Nanobody design against cytokinin riboside 5'-monophosphate phosphoribohydrolase

Target, from Actinomycetes: MSADQPAICVYCASGPVDEEYLRLAVDLGTGLAQAGLSLVSGGGNISMMGSIARATRSAGGRTIGVIPEHLMAKEVADLDADELIVTDTMRERKRLMEELSDGFVTLPGGIGTLEEFFETWTGGYLGEHDKPVVIVNLDGFYDPLLDWLRVLQTRGFVSEYALDRLIVVETAADAIAQLTRR

Starting nanobody, numbered sequentially along the chain: QVQLVESGGGLVQAGGSLRLSCAASGRTSSLLTMGWFRQAPGKEREFVAAINLIRGDTYYADSVKGRFTISRDNAKNTVYLQMNSLKPEDTAVYYCAAGRVLLKNRPDTRFDYWGQGTQVTVSS

Modelled complex:
């Protein structure tokens, strides 16, 4: 790594979404750059993933994209990234995004976003890393998921320790505040 | 898997020219960058030139700027290094390299695949 800045991995949607989610992505990208944090993304140039990358660069921040070969056309690879890495598989993509990053933020998204979230959250509470894991619950987007996780806790499948490792916020600004605290 | 095969090396007098070719085969669709490195006897391998296979941007080491030109023929999955005004200091084994990493505005040398090398000897 030649850059001295901490890097933040952001998981988010790559398909069509409503404007409020695109605005959240823009706010987070702008906030990352203004806080001196580099962006690590899935390397796509559309939807939230594209919006956050463009916003980060527009605010003077550095962007790193990691995209598997088979998704380059579908997600429209972000050729304007300061670094774009093509991987052979989704597993390699996820591994590199984690390795390159000092913290994780999950925005609203679908199955791929949640898969990535659970992998990094699990890695955290199992002690594979000690990086912050943040989820942005915009207007209650993740309330059903968070409620179900609490049910899993009461039934003994999810520990209190695991839930304490998850940082839940409601805004991009709050996510940035959590990533810059000591 | 990607295989890289260099050709075009040889012996040339100072001030002369050579054109190196590197043909890529195999799973070439994942490649974002191709380039050339060289290694003289007793020295570390050094960067010479690179080309972005998507946008066509080129990058050169300071020691070869103005004398060497890298280019690509997309239809043939081949890159070329045109070497003009050759000096004895250019004598080296030249290696083709290819990578899955695209670096904006930087000639970083993160390459996944390497050719066998071709000898270039520049006599005084």
């Amino acid at each position: 790594m030649s850059a001295d800045q901490p890097a933040i991995c952001v998981y988010c949607a790559s398909g069509p979404v409503d404007e409020e989610y695109l605005r959240l992505a823009v706010d987070l990208g702008t906030g990352l750059a203004q806080a001196g944090l580099s962006l690590v993304s899935g390397g796509g140039n559309i939807s939230m993933m594209g919006s956050i990358a463009r916003a980060t660069r527009s605010a003077g921040g550095r962007t790193i994209g990691v995209i598997p070969e088979h998704l380059m056309a579908k997600e429209v690879a972000d050729l304007d990234a300061d670094e774009l890495i093509v991987t052979d598989t989704m597993r390699e993509r996820k591994r590199l995004m984690e390795e390159l990053s000092d913290g994780f933020v999950t925005l609203p998204g679908g199955i791929g976003t949640l898969e990535e979230f659970f992998e990094t959250w699990t890695g955290g509470y199992l002690g594979e890393h000690d990086k912050p894991v943040v989820i942005v619950n915009l207007d209650g987007f993740y309330d059903p998921l968070l409620d179900w996780l609490r049910v899993l806790q009461t039934r003994g499948f999810v520990s209190e320790y695991a839930l304490d490792r998850l940082i839940v916020v409601e805004t991009a600004a709050d996510a940035i505040a959590q990533l810059t605290r000591r | 898997q990607v295989q890289l095969v260099e050709s075009g090396g040889g012996l040339v007098q100072a001030g002369g020219s050579l054109r190196l070719s590197c043909a890529a085969s195999g799973r070439t669709s994942s490649l974002l960058t191709m380039g050339w490195f060289r290694q003289a006897p007793g020295k570390e391998r050094e960067f010479v030139a690179a080309i972005n296979l998507i946008r066509g941007d080129t990058y050169y080491a300071d020691s070869v700027k103005g004398r060497f030109t890298i280019s690509r023929d997309n239809a043939k999955n081949t890159v070329y290094l045109q070497m003009n005004s050759l000096k004895p200091e250019d004598t080296a084994v030249y290696y083709c390299a290819a990578g899955r990493v695209l670096l904006k505005n930087r000639p970083d040398t993160r390459f996944d695949y390497w050719g066998q090398g071709t000898q270039v000897t520049v006599s005084s």

None of these binders has been made or assayed, and all structures and binding effects are predictions.

Step 1. The pair R55M and L102I is worth a look, because it is predicted to impair binding. The binder loses a positive charge in CDR2 and moves a side-chain branch closer to the backbone in CDR3. Neither the starting design nor the variant can be placed reliably on the target, so there are no contacts to explain the drop. The starting design remains the parent.

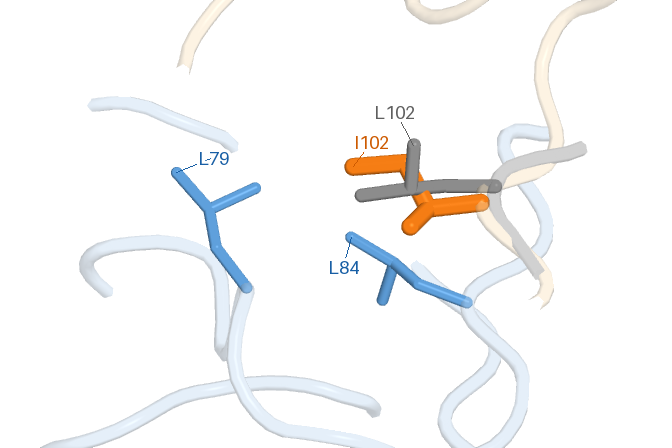
L102I beside target Leu79 and Leu84, with the old side chain in gray, the new one in orange and target residues in blue. Here and below, any dashes link polar atoms that lie close in one sampled model; some don't hold up in repeat predictions, and the text doesn't count them.

Step 2. Our model suggests that S30N with L102N hinders recognition of the target. Asparagine replaces a smaller polar residue in the binder's CDR1 and a hydrophobic one in CDR3. The binding position is still uncertain, leaving the cause open, and neither swap is kept.

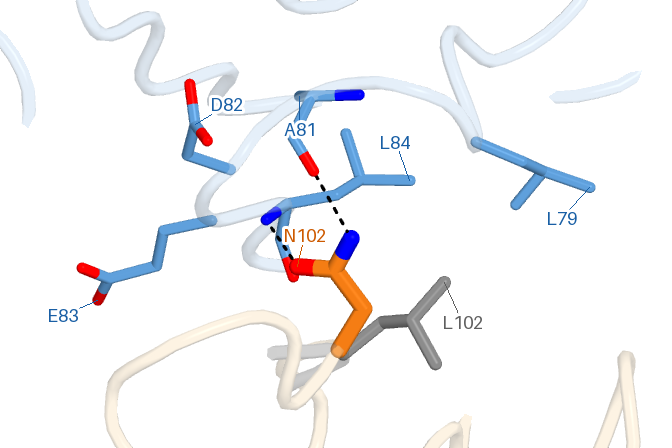
L102N with target Leu79, Ala81, Asp82, Glu83 and Leu84.

Step 3. Flagging R100L with R106K: predicted binding is probably looser than the parent's. Both swaps are in CDR3, where the first removes a positive charge and the second preserves one. Again there is no dependable complex to interpret, and the parent stays.

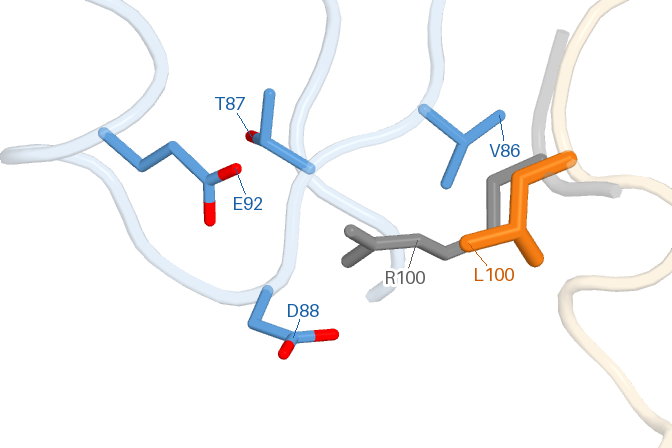
R100L with target Val86, Thr87, Asp88 and Glu92.

Step 4. After L32Q and R100I, the binder is expected to bind more loosely. CDR1 gains a polar side chain and CDR3 a hydrophobic one, with the docking still unresolved. As in step 3, losing the charge at binder position 100 accompanies a setback, but the second swap clouds the comparison. Both are dropped.

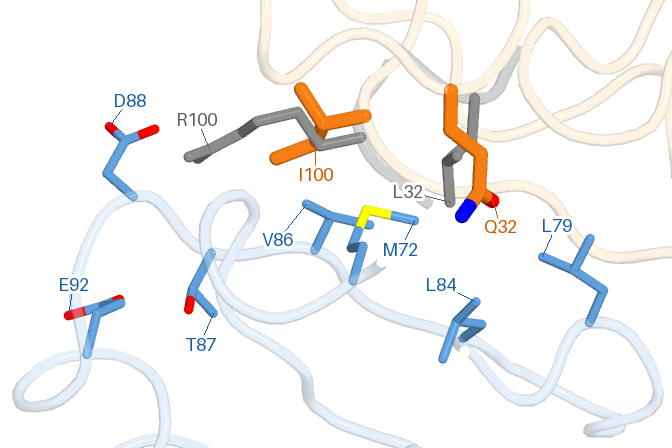
R100I and L32Q with target Met72, Leu79, Leu84, Val86, Thr87, Asp88 and Glu92.

Step 5. R100K with L103V merits a look, because it improves predicted binding. The binder now settles into a defined position, with CDR3 along a target strand. Its Lys100 lies against target Val86, shares a backbone-to-backbone hydrogen bond with it and forms a salt bridge to Asp88 in the adjoining loop. Binder Val103 rests on the strand's Glu83. A positive charge suits this acidic surface, though the gain could come from either swap. This variant becomes the parent.

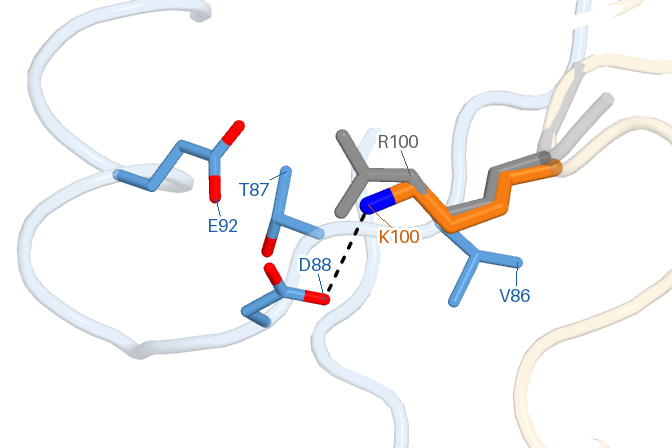
R100K with target Val86, Thr87, Asp88 and Glu92.

Step 6. Our model suggests that S29T with S30Y severely hinders recognition. In the parent's CDR1, Ser29 hydrogen-bonds to Glu69 on a target helix, and Ser30 sits against the same residue. With the swaps, the complex loses its defined arrangement. Threonine retains a hydroxyl, so its added branch or the bulk of tyrosine may be the trouble. Neither carries forward.

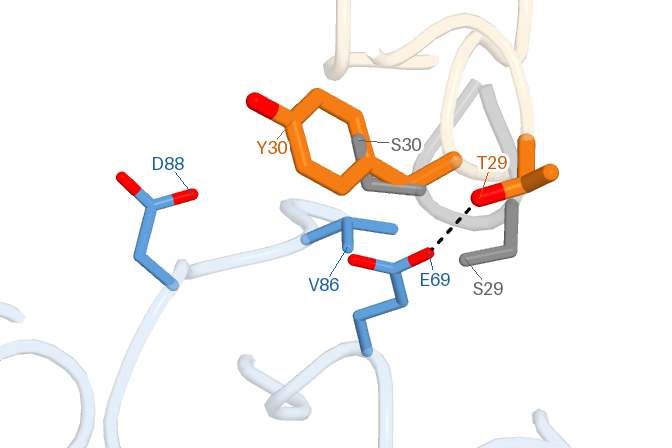
S30Y and S29T with target Glu69, Val86 and Asp88.

Step 7. Flagging K100L with V101F: the modelled binding is much looser than the parent's. Binder Lys100 engages target Val86 and Asp88, while Val101 nestles against Glu83 and Ile85 on the strand. The variant no longer docks convincingly. Leucine cannot make the salt bridge, and phenylalanine may be too large for the valine's place. Either could account for the loss, and the parent is retained.

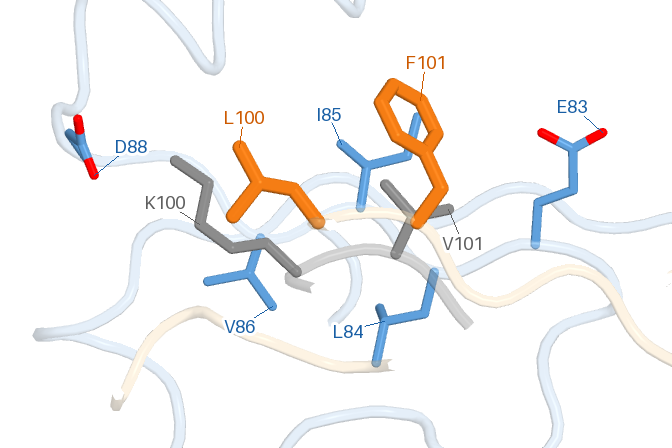
K100L and V101F with target Glu83, Leu84, Ile85, Val86 and Asp88.

Step 8. After V103Y and K104E, the binder is predicted to bind far more loosely. In the parent's CDR3, Val103 contacts target Glu83. Lys104 hydrogen-bonds to the backbone of target Asp80, lies against Asp82 and pairs with it backbone to backbone. The variant has no reliable placement. Glutamate beside this acidic loop is plausibly repelled, although tyrosine's size may also contribute. Both swaps are discarded.

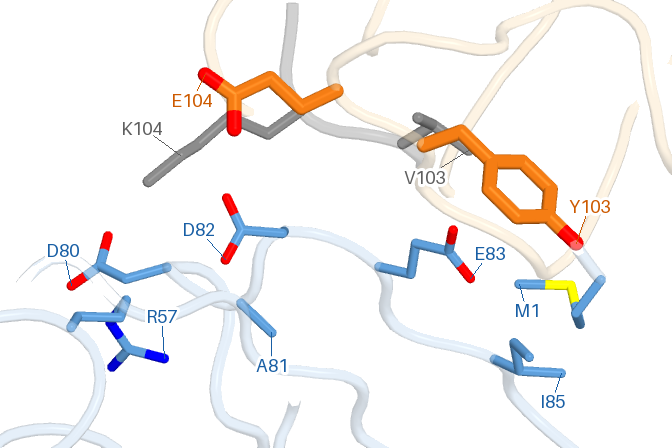
K104E and V103Y with target Met1, Arg57, Asp80, Ala81, Asp82, Glu83 and Ile85.

Step 9. R27W deserves a look, because it weakens predicted binding. Arg27 in the binder's CDR1 forms salt bridges with target Glu69 and Asp88 and leans on the latter. Tryptophan makes no lasting contact with the target. This is a single swap, so the loss belongs to this position, probably because a neutral ring cannot replace a long, positive side chain reaching the acids. Arg27 stays.

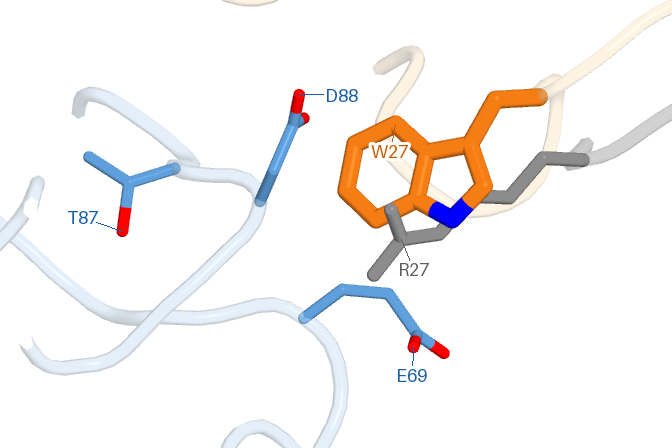
R27W with target Glu69, Thr87 and Asp88.

Step 10. Our model suggests that S29Y with V101F greatly hinders recognition. Aromatic rings replace binder Ser29, which hydrogen-bonds to target Glu69, and Val101, which rests on Glu83 and Ile85. No trustworthy binding position remains. V101F also features in the large drop at step 7, making crowding on the strand a reasonable suspicion, but it has not been tried alone. The parent is unchanged.

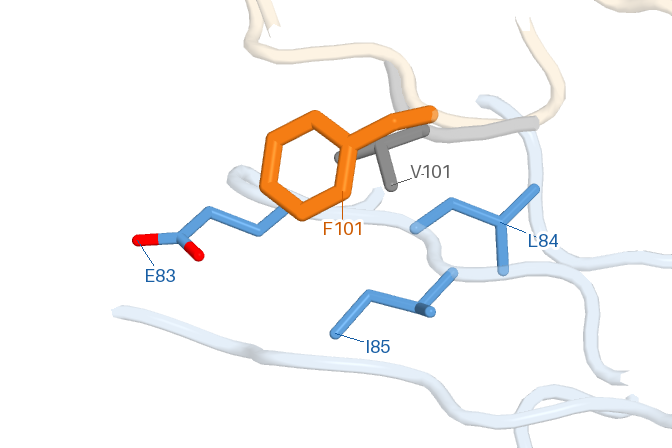
V101F with target Glu83, Leu84 and Ile85.

Step 11. Flagging S29G with S30I: predicted binding is probably tighter than the parent's. Binder position 29 gives up its hydrogen bond to target Glu69, and the glycine only grazes Glu69 and Met72. Ile30 keeps the serine's contact with Glu69 and also reaches Val86. Elsewhere, binder Lys100 loses its salt bridge to Asp88. The added hydrophobic contact or a more pliable CDR1 might outweigh those losses, but the pair does not separate these explanations. Both swaps enter the parent.

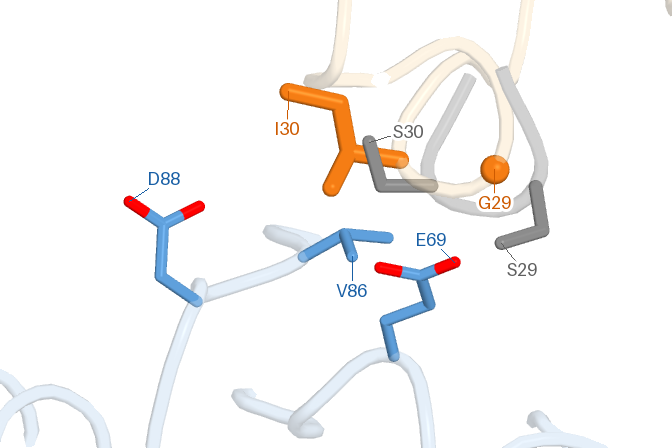
S30I and S29G with target Glu69, Val86 and Asp88.

Step 12. After N52E and K100R, the binder is expected to bind more tightly. In CDR2, Asn52 has no persistent target contact, and Glu52 merely brushes target Leu79. In CDR3, Arg100 preserves the lysine's backbone pairing with target Val86. It adds a further hydrogen bond to that backbone, close contact with the valine and a salt bridge to Glu92. Binder Arg55 also gains a hydrogen bond to the backbone of Leu79. The arginine at 100 makes the more visible change, but that does not establish it as the cause. Both swaps carry forward.

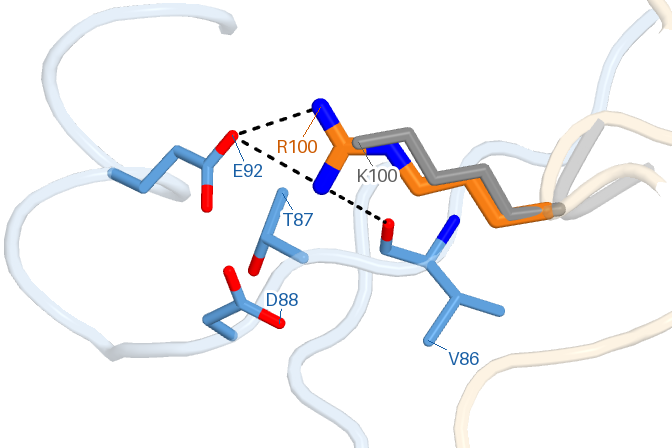
K100R with target Val86, Thr87, Asp88 and Glu92.

Step 13. R55F is worth a look, because it sharply impairs predicted binding. Arg55 in the binder's CDR2 lies against target Leu79, hydrogen-bonds to its backbone and forms a salt bridge with Asp80. Phenylalanine retains only the nonpolar contact with Leu79. This target loop therefore seems to need a charged hydrogen-bond donor more than extra hydrophobic surface. Arg55 is kept.

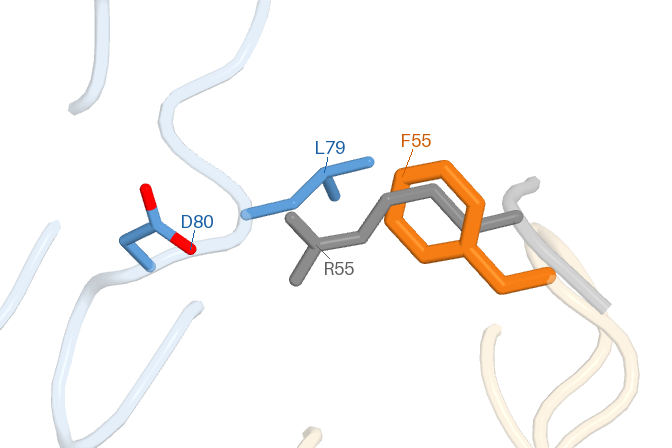
R55F with target Leu79 and Asp80.

Step 14. Our model suggests that R100K leaves recognition about the same. Binder Lys100 retains the backbone pairing with target Val86 but loses the arginine's other contacts there and its salt bridge to Glu92. Binder Arg27 gains close contact with target Asp88 and a hydrogen bond to its backbone, while Arg55 loses its hydrogen bond to Leu79. Either positive residue appears to serve at position 100. That points toward N52E as the source of the gain in step 12, although its faint contact does not explain why. The parent keeps Arg100.

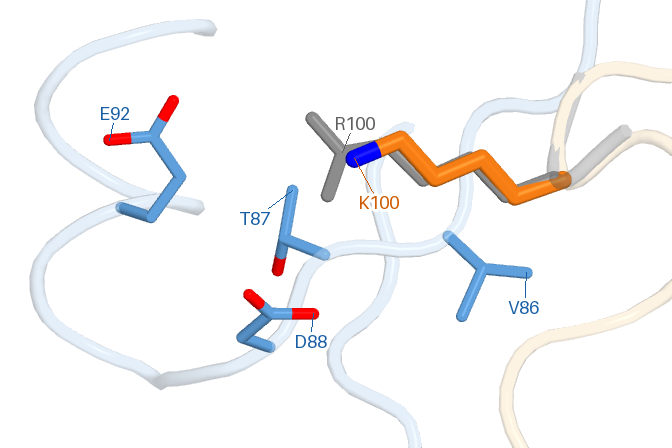
R100K with target Val86, Thr87, Asp88 and Glu92.

Step 15. Flagging I30G: the computed binding is probably tighter than the parent's. Binder Ile30 sits firmly against target Glu69 and Val86, whereas glycine hardly reaches them. Binder Arg100 gains a salt bridge to Glu69 and a hydrogen bond to the backbone of Thr87. Removing the side chain may give that arginine room or let CDR1 relax, and the isoleucine's contacts appear dispensable. The gain comes despite binder Lys104 moving near the like-charged Arg57 of the target. The swap is kept.

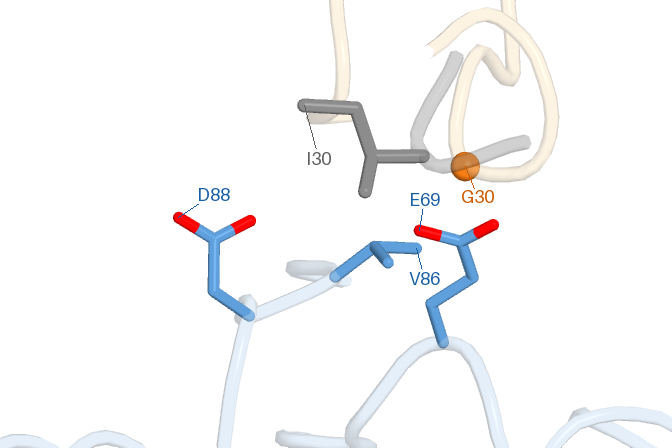
I30G with target Glu69, Val86 and Asp88.

The step 15 design is the best overall, with far better predicted binding than the start and a confidently modelled interface. Its net swaps are S29G, S30G, N52E and L103V.

Final sequence: QVQLVESGGGLVQAGGSLRLSCAASGRTGGLLTMGWFRQAPGKEREFVAAIELIRGDTYYADSVKGRFTISRDNAKNTVYLQMNSLKPEDTAVYYCAAGRVLVKNRPDTRFDYWGQGTQVTVSS

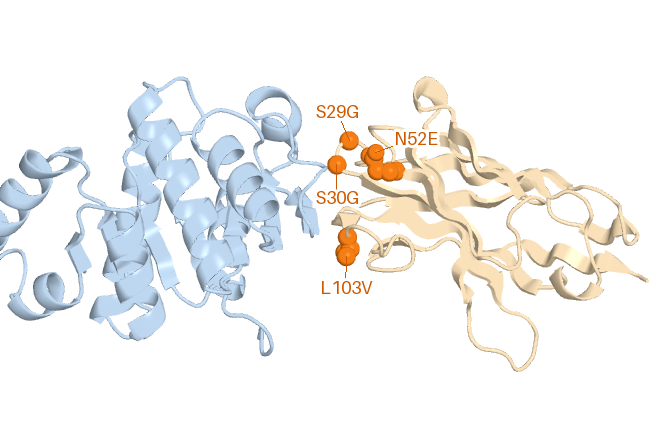
The whole final complex, with the target in pale blue, the binder in pale orange and side chains that differ from the start as orange spheres.

The predictions favor a binder that lays CDR3 along the target strand from Glu83 to Thr87 and meets the surrounding acids with positive side chains. Binder Arg100, Leu102 and Lys104 pair backbone to backbone with target Val86, Leu84 and Asp82, respectively. Salt bridges join binder Arg27 and Arg100 to target Glu69 and Asp88, Arg55 to Asp80, Lys104 to Asp82, and Arg110 to Glu83. Single swaps support arginine at 27 and 55 most directly, while lysine does about as well as arginine at 100.

Aliphatic side chains supply the nonpolar contacts: binder Leu32 on target Leu84 and Val86, Ile54 on Leu79, and Val101 on Glu83 and Ile85. Their individual contributions are untested. The predictions also favor glycine at binder position 30 and glutamate at 52, with Gly29 and Val103 supported only as members of pairs.

They argue against replacing Arg27 or Arg55 with an aromatic residue. On the weaker evidence of paired swaps, they also disfavor large rings at binder positions 29, 30, 101 and 103, a hydrophobic residue at 100 and a negative charge at 104.